Target, a ParB/Sulfiredoxin domain-containing protein: MATETISVQWKDEPEEHDYPAAADYLELLAGPKIVRAVVDDLRAAPLSYKKAKDILRAARLELLPPENAHVRRDLIKINNGKSLSPILLVRGDFRTGTPLVIADGYHRVCAIHWADENIAIPAKIAALP

Starting nanobody: QVQLVESGGALVQPGGSLRLSCAASGFTFSNADMRWYRQAPGKEREWVAGILPKVGFPSYEDSVKGRFTISRDDARNTVYLQMNSLKPEDTAVYYCAAVFIIDSVRGISKEYWGQGTQVTVSS

In silico complex, binder last:
């Protein structure tokens, strides 16, 4: 029996420019040596799949509305069959209360959530340094 | 088993309006990402509009934005394309399409297409 759900096209790997973009964001949170190590770990990490709703909850981030320009662009890609890049995450620590960090892909997570909150998103995940 | 049947194509003068319909069967329509494409003679098929299920988010190719409106009626398993302010460059065969994952274990997705309906914009 076929399972019928929205088809989202995913690239097999993040684009090379996604890693410097993640680094730019992570430099707000840590010094350059730590950021380099995290980005190196992200490059080496395998893809794993996490639901959009779980990512937002773990990151303690708001669901941005469909009217947000970047969310809208990602929703259009879903609608016209263009591919989306996997996202880059840094694991949180529930013992210290440190939330998950979305180093790249927050708007993609929001767009997927609007499409279907249970859709799993391919992500590379690095450990918290 | 899956069927998509377009209707409503016609010859119309520039500035006119048409409403296309696509009746769907053989799948759970309320879960489907429904799209319209068009193909002019000698050209590649191009995406025109799409509408996501549930949230109902519509989107449009730039050249039709503001003139075309996509909508869906889940009770009738039908998607519509209201086309206003038609131009000669809108002349094409218009196709309805549904895209979804058939087998999530094997990662198989399918595109289902209608046979198309001809829209001609000419004086």
């Amino acid at each position: 029996m076929a399972t019928e759900t929205i088809s989202v096209q995913w690239k097999d790997e993040p684009e090379e420019h996604d890693y410097p973009a993640a680094a730019d964001y992570l430099e707000l949170l840590a010094g350059p040596k730590i950021v380099r190590a995290v980005v190196d770990d992200l490059r080496a990490a395998p893809l794993s799949y996490k639901k959009a709703k779980d990512i937002l909850r773990a990151a303690r981030l708001e669901l941005l509305p469909p009217e947000n320009a970047h969310v809208r662009r990602d929703l259009i890609k879903i609608n016209n069959g263009k591919s989306l890049s996997p996202i880059l995450l840094v694991r949180g620590d529930f013992r210290t209360g440190t939330p998950l960090v979305i180093a790249d892909g927050y708007h993609r997570v929001c767009a997927i959530h609007w499409a279907d909150e249970n859709i799993a998103i391919p992500a590379k995940i690095a450990a918290l340094p | 088993q899956v069927q998509l049947v377009e209707s409503g194509g016609a010859l119309v003068q520039p500035g006119g309006s048409l409403r296309l319909s696509c009746a769907a069967s053989g799948f759970t329509f309320s879960n489907a990402d429904m799209r319209w494409y068009r193909q002019a003679p000698g050209k590649e098929r191009e995406w025109v509009a799409g509408i996501l299920p549930k949230v109902g988010f519509p989107s449009y190719e730039d050249s039709v934005k503001g003139r075309f409106t996509i909508s869906r009626d889940d009770a009738r398993n039908t998607v519509y394309l209201q086309m206003n302010s038609l131009k000669p460059e809108d002349t094409a065969v218009y196709y309805c399409a549904a895209v979804f994952i058939i087998d999530s274990v094997r990662g198989i997705s399918k595109e289902y297409w209608g046979q198309g309906t001809q829209v001609t914009v000419s004086s």

The site includes the target's N-terminal stretch from Thr3 to Ser7, a helix bearing Arg72 through Asn80, and a patch around Trp114. In the starting design, CDR3 lies along the N-terminal stretch, while binder Arg35, Trp47 and much of CDR2 meet the helix. Numbering is sequential along each chain and follows no antibody scheme.

All structures and binding outcomes here are computed, not measured. Each round modifies the best design so far, the incumbent, and is compared with it.

## Round 1: Position 57

Per the model, changing binder Phe57 to Tyr probably impairs recognition of the target. This CDR2 phenylalanine rests against target Arg72, Leu75 and Ile76, and its backbone hydrogen-bonds to Asn79. An added hydroxyl may suit that largely nonpolar surface poorly, though the variant has no reliable pose to show it. Phe57 stays.

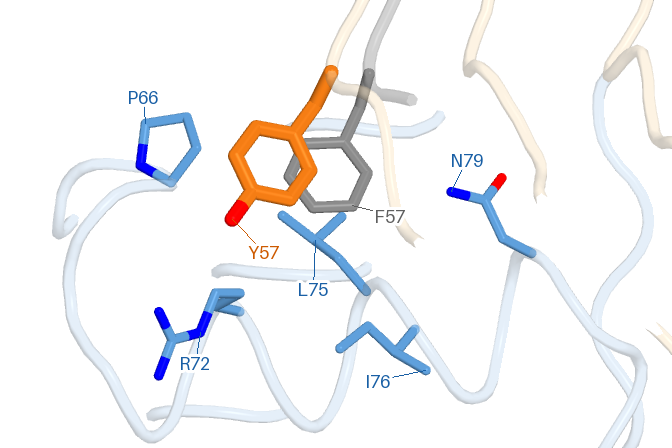
Binder Phe57 (gray) to Tyr (orange), with target Arg72, Leu75, Ile76 and Asn79 in blue. Each close-up shows one of several predicted models, with close polar atoms joined by dashes; a bond that most other predictions lack is treated as absent in the text.

## Round 2: Positions 107 and 109

For predicted binding, changing Gly107 to Asn and Ser109 to Ala in CDR3 is beneficial. Glycine has no steady partner, whereas asparagine grazes target Val8, Gln9 and Trp10. Residue 109 only brushes target Ser7 before and after. Asparagine's reach may help, but neither substitution is tested alone. Both carry forward.

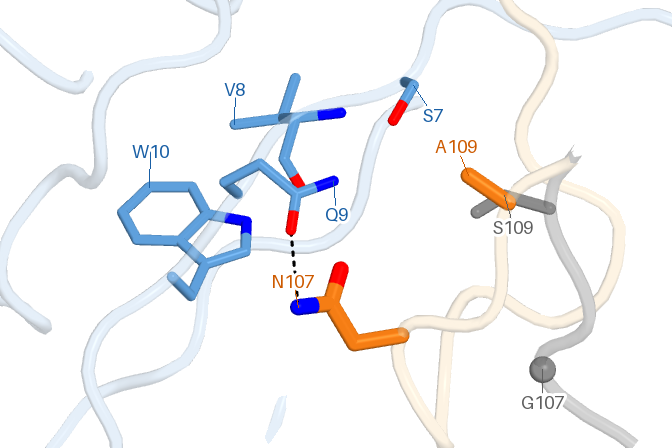
Gly107 to Asn and Ser109 to Ala near target Ser7 through Trp10, with the old binder laid onto the new pose.

## Round 3: Position 50

The predicted affinity conferred by binder Gly50 to Tyr trails the incumbent's by a wide margin. Glycine's backbone hydrogen-bonds to target Asn79, and the variant cannot be placed with confidence. So close an approach probably leaves no room for a ring. Gly50 stays.

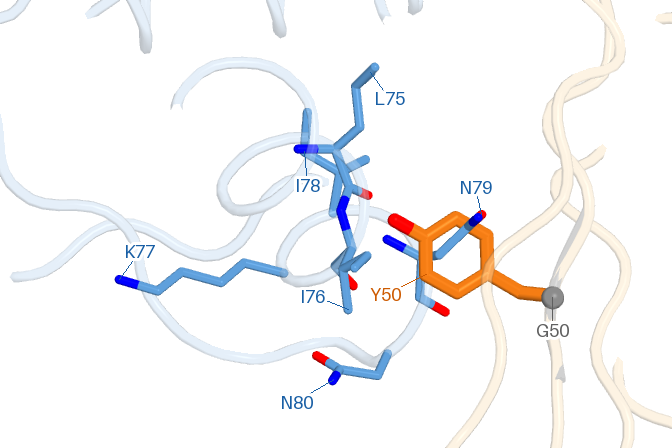
Gly50 to Tyr, laid onto the earlier pose beside target Leu75 through Asn80.

## Round 4: Position 55

As a result of changing binder Val55 to Ile, modelled affinity increases. Both side chains lean on target Trp114 from CDR2. Isoleucine keeps valine's branched, nonpolar character and adds a carbon, which may cover the indole ring better. Ile55 joins the incumbent.

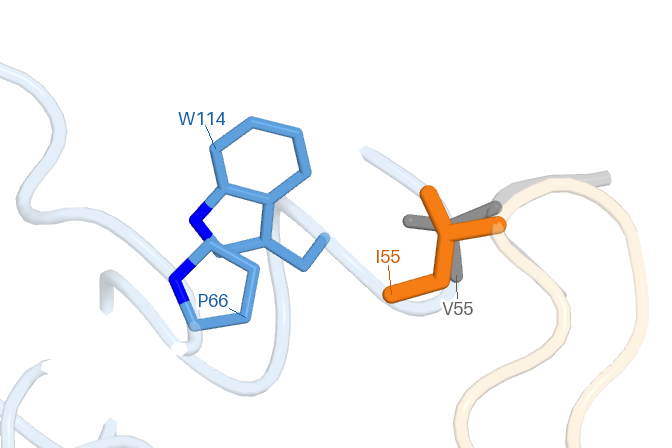
Val55 to Ile, with target Pro66 and Trp114.

## Round 5: Position 59

Changing Ser59 to Trp is expected to leave the binder holding the target far less tightly. This CDR2 serine fits against target Ile76 and Asn79 and hydrogen-bonds to the latter. Tryptophan yields no trustworthy pose, plausibly because it is too bulky to sit against the helix. Ser59 stays.

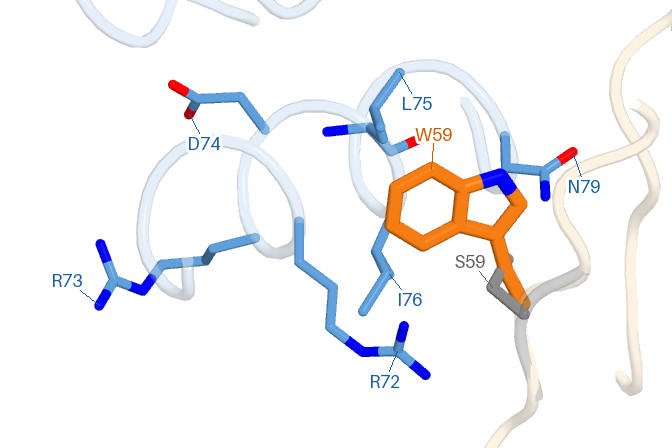
Ser59 to Trp, laid onto the earlier pose near target Arg72, Leu75, Ile76 and Asn79.

## Round 6: Position 52

The Leu52 to Phe change in CDR2 hurts predicted binding badly. Leucine lies against target Asn79. Phenylalanine also reaches target Leu75 and Ile78, and binder Arg35 gains packing against Asn79. These added contacts do not explain the loss, and they show that touching more need not mean fitting better. Leu52 stays.

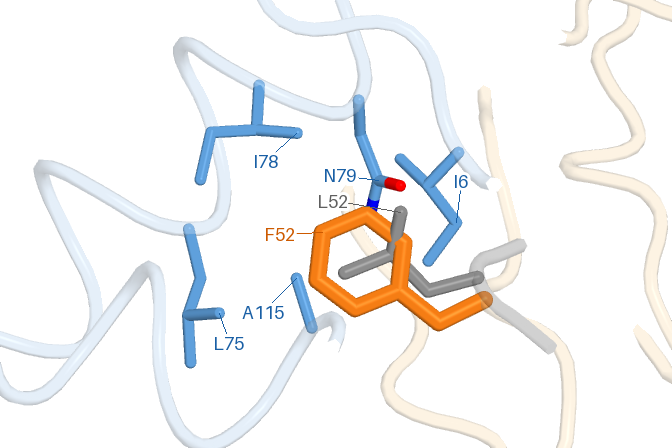
Leu52 to Phe, with target Leu75, Ile78, Asn79 and Ala115.

## Round 7: Position 54

Per the model, changing binder Lys54 to Gly probably impairs recognition severely. Lysine forms a salt bridge with target Asp116, and the variant has no dependable pose. Glycine removes the positive charge and may also loosen CDR2, so either effect could be responsible. Lys54 stays.

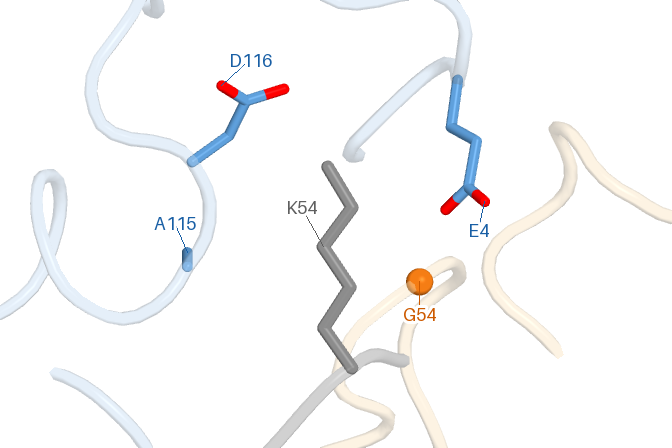
Lys54 to Gly, with target Glu4, Ala115 and Asp116.

## Round 8: Position 52

For computed binding, changing binder Leu52 to Asp is strongly detrimental. Where leucine nestles against target Asn79, aspartate gives no convincing arrangement. Burying a charge there is probably costly. Together with round 6, this suggests that both leucine's shape and its nonpolar character matter, and it is retained.

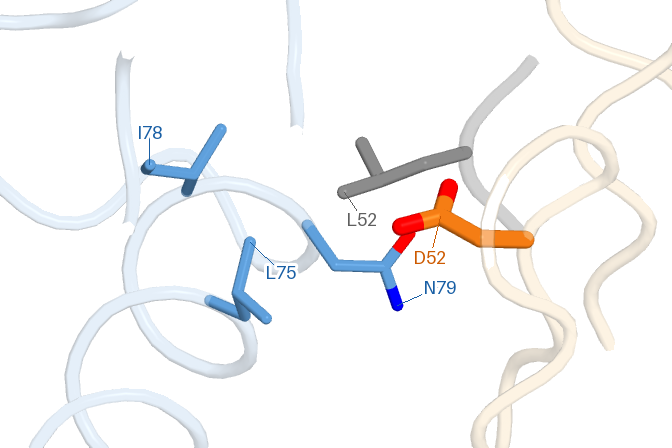
Leu52 to Asp, with target Leu75, Ile78 and Asn79.

## Round 9: Position 53

The predicted affinity conferred by binder Pro53 to Arg far exceeds that of the incumbent. Proline contacts target Ile6. Arginine instead lies against target Asp116 and forms a salt bridge with it, a pairing that suits a long, positive side chain.

The pose also shifts. Binder Ser104 gains a hydrogen bond to target Asp116 and contact with Asn118, while binder Asn107 settles against target Ile6. Binder Asp33 leaves that isoleucine, and hydrogen bonds from binder Thr28 to target Glu4 and from binder Ile101 to target Thr5 disappear. The gain may therefore reflect both the charge pair and the new seating. Arg53 carries forward.

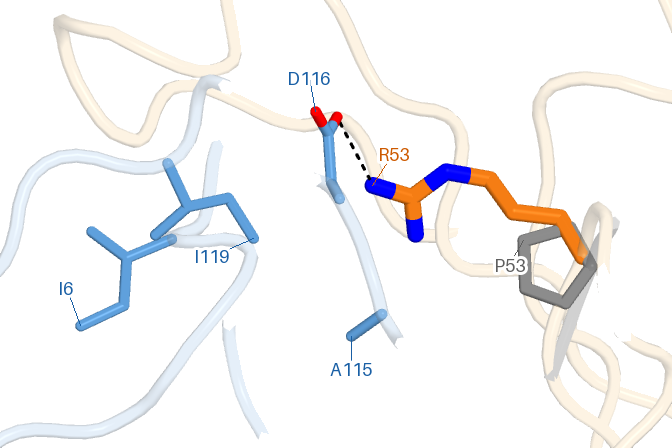
Pro53 to Arg, with target Ile6, Ala115, Asp116 and Ile119.

## Round 10: Positions 53 and 57

As a result of changing binder Arg53 to Phe and Phe57 to Arg, predicted affinity decreases sharply. No reliable pose emerges. The swap removes the charge that pairs with target Asp116 and puts a positive group where a ring meets target Arg72, Leu75 and Ile76. Either could be damaging, and neither substitution is kept.

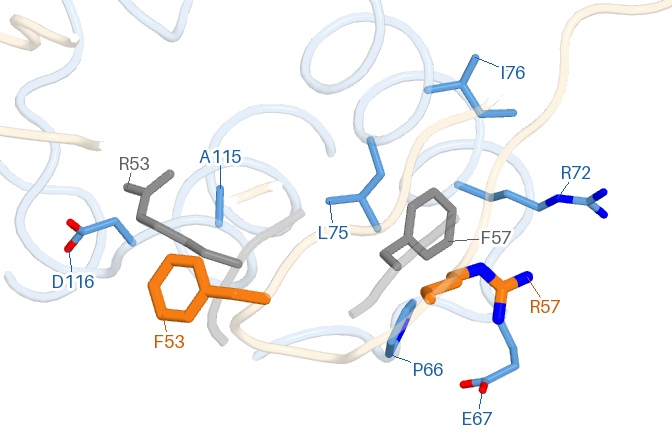
Arg53 to Phe and Phe57 to Arg, with target Arg72, Leu75, Ile76 and Asp116.

## Round 11: Positions 55 and 107

In the model, changing Ile55 to Pro and Asn107 to Ser probably leaves the binder attached less tightly. Proline loses steady contact with target Trp114. Asparagine touches target Ile6 and hydrogen-bonds to Ser7 and the backbones of Ser7 and Val8, whereas serine makes only a backbone pairing with Ser7. Contacts elsewhere shift both ways: binder Val105 gains a backbone bond to target Ala120, for example, while binder Gly50 loses its bond to target Asn79. The cost cannot be assigned to one substitution, and the incumbent stands.

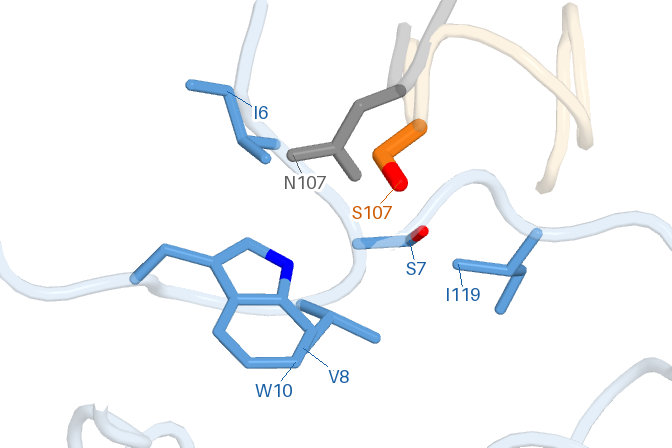
Asn107 to Ser, with target Ile6, Ser7, Val8 and Trp10.

## Round 12: Position 99

The Val99 to Ile change in CDR3 is roughly neutral for predicted binding. Either residue only skims target Ser7, although binder Ala109 gains packing against target Thr5. An extra carbon probably has little to work with at such a marginal contact. Val99 stays.

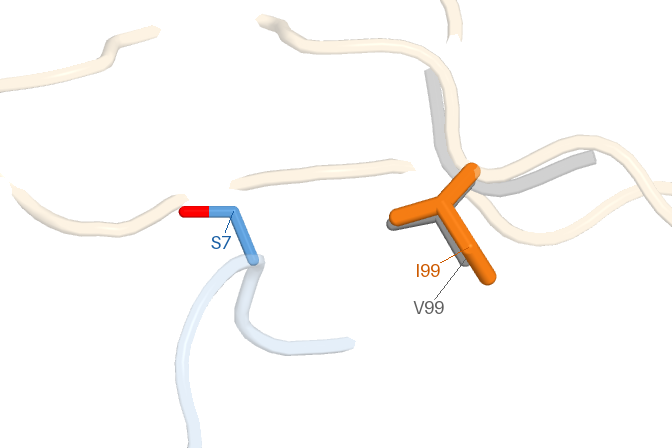
Val99 to Ile, with target Ser7.

## Round 13: Position 111

Per the model, changing Glu111 to Tyr in CDR3 probably impairs recognition of the target. The backbone pairing with target Thr3 survives, and tyrosine adds contact with Thr5. Binder Arg53, Ile102 and Asn107 also gain contacts, so the interface offers no clear reason for the decline. Glu111 stays.

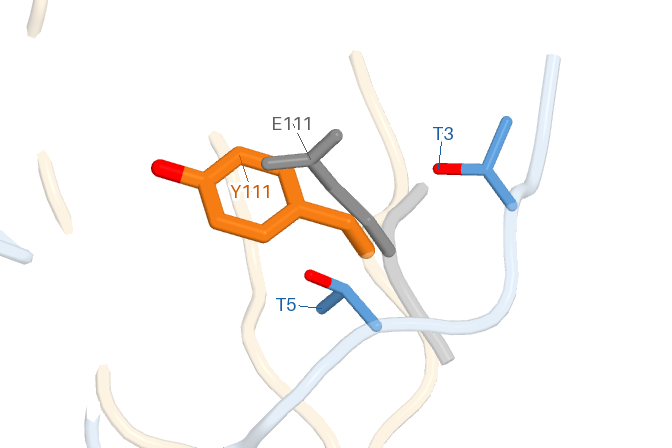
Glu111 to Tyr, with target Thr3 and Thr5.

## Round 14: Positions 59 and 101

For modelled binding, changing binder Ser59 to Tyr and Ile101 to Val is highly detrimental. Tyrosine still hydrogen-bonds to target Asn79, but its packing moves from Ile76 and Asn79 to Leu75. Residue 101 trades target Ser7 for Asp116. Binder Trp47 and Ile51 lose their hydrogen bonds to target Asn79. Bulk at 59 may disturb the fit on the helix, though Val101 could contribute too. Both are dropped.

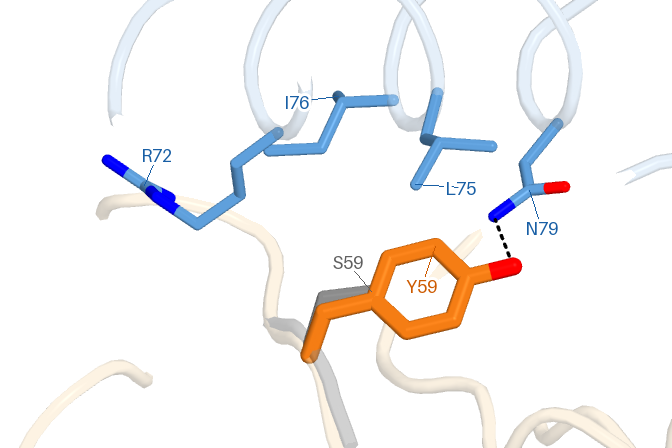
Ser59 to Tyr near target Leu75, Ile76 and Asn79, with the old binder laid onto the new pose.

## Round 15: Positions 35 and 50

The computed affinity conferred by binder Arg35 to Tyr with Gly50 to Thr falls far below the incumbent's. Arginine hydrogen-bonds to the backbone of target Ile78 and Asn79, while tyrosine scarcely reaches Asn79. Threonine touches Asn79 and bonds to its backbone, but binder Trp47 and Ile51 lose their bonds to that residue. Lost arginine bonds, crowding at 50, or both may be responsible. The incumbent stands.

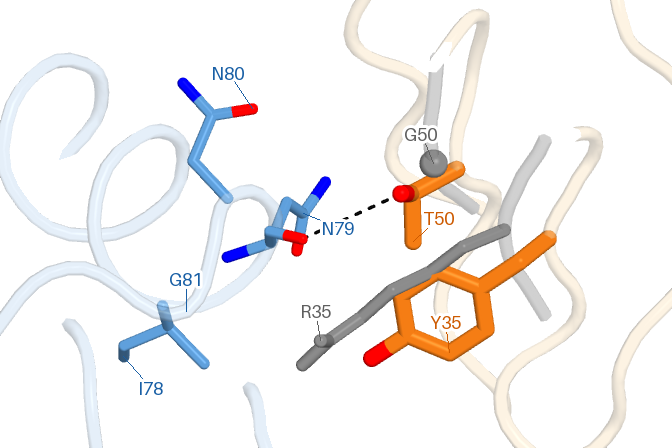
Arg35 to Tyr and Gly50 to Thr, with target Ile78 through Gly81.

## Round 16: Position 59

As a result of changing binder Ser59 to Asn, predicted affinity decreases steeply. Asparagine still contacts target Ile76 and Asn79 but lacks serine's hydrogen bond, and binder Trp47 and Ile51 again lose theirs to Asn79. Every replacement tried here is larger than serine, and the tyrosine variant fares poorly despite keeping its own bond, so size is the likeliest common problem. Ser59 stays.

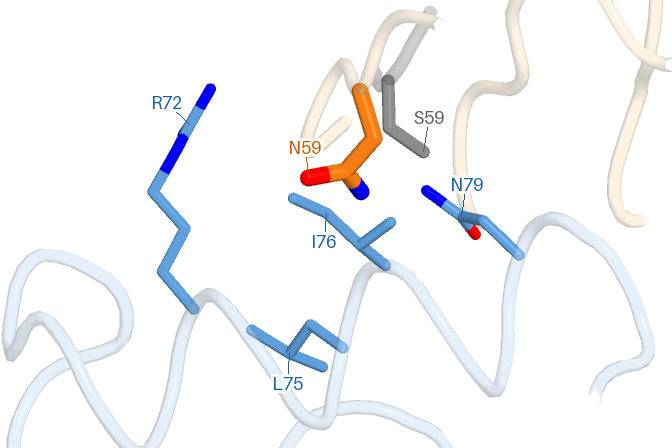
Ser59 to Asn, with target Arg72, Leu75, Ile76 and Asn79.

## Round 17: Position 35

Changing Arg35 to Glu in CDR1 is predicted to leave the binder gripping the target far less tightly. Arginine can donate hydrogen bonds to the backbone carbonyls of target Ile78 and Asn79 at the end of the helix. Negatively charged glutamate cannot, which may be why no credible pose appears. Arg35 stays.

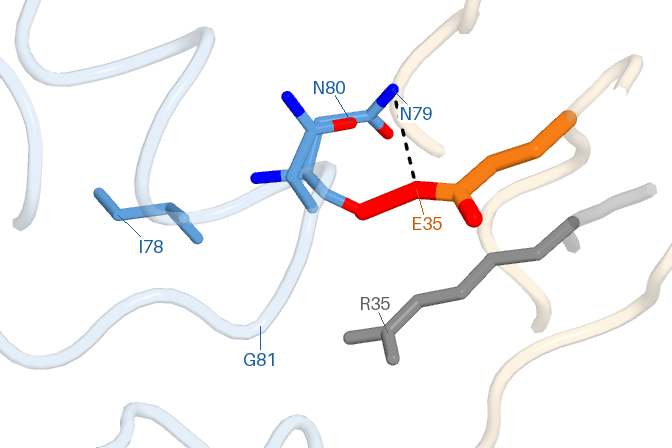
Arg35 to Glu, with target Ile78 through Gly81.

## The best design and what the target wants

The highest-ranked sequence is: QVQLVESGGALVQPGGSLRLSCAASGFTFSNADMRWYRQAPGKEREWVAGILRKIGFPSYEDSVKGRFTISRDDARNTVYLQMNSLKPEDTAVYYCAAVFIIDSVRNIAKEYWGQGTQVTVSS

It carries Pro53 to Arg, Val55 to Ile, Gly107 to Asn and Ser109 to Ala, and its predicted binding is far better than that of the starting design.

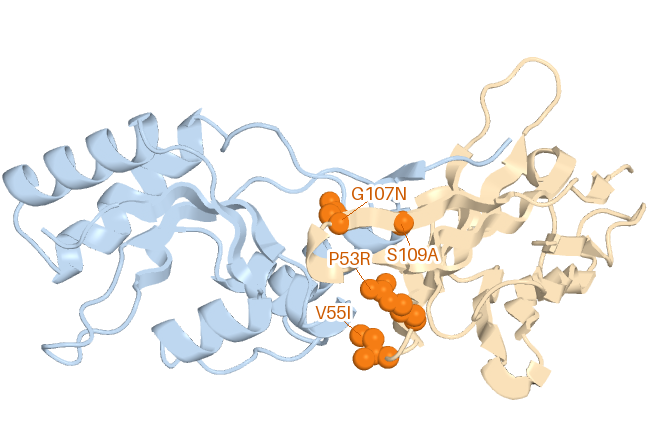
The final complex, with the target pale blue, the binder pale orange, and binder Arg53, Ile55, Asn107 and Ala109 as orange spheres.

The predictions favor a close fit around target Asn79. On the binder, that means a hydrogen-bond donor in Arg35, small residues in Gly50 and Ser59, aliphatic Leu52 and the plain aromatic ring of Phe57, supported by Trp47 and the backbone of Ile51.

Nearby, they favor arginine at binder position 53 facing target Asp116, retention of lysine at 54, and isoleucine at 55 against target Trp114. Along the target's N-terminal stretch, they favor binder Asn107 and Ala109 as a pair, supplying side-chain and backbone hydrogen bonds respectively, and glutamate over tyrosine at 111.

The predictions argue against added bulk at binder positions 50, 52 and 59, negative charge at 35 or 52, glycine at 54, and a ring hydroxyl at 57.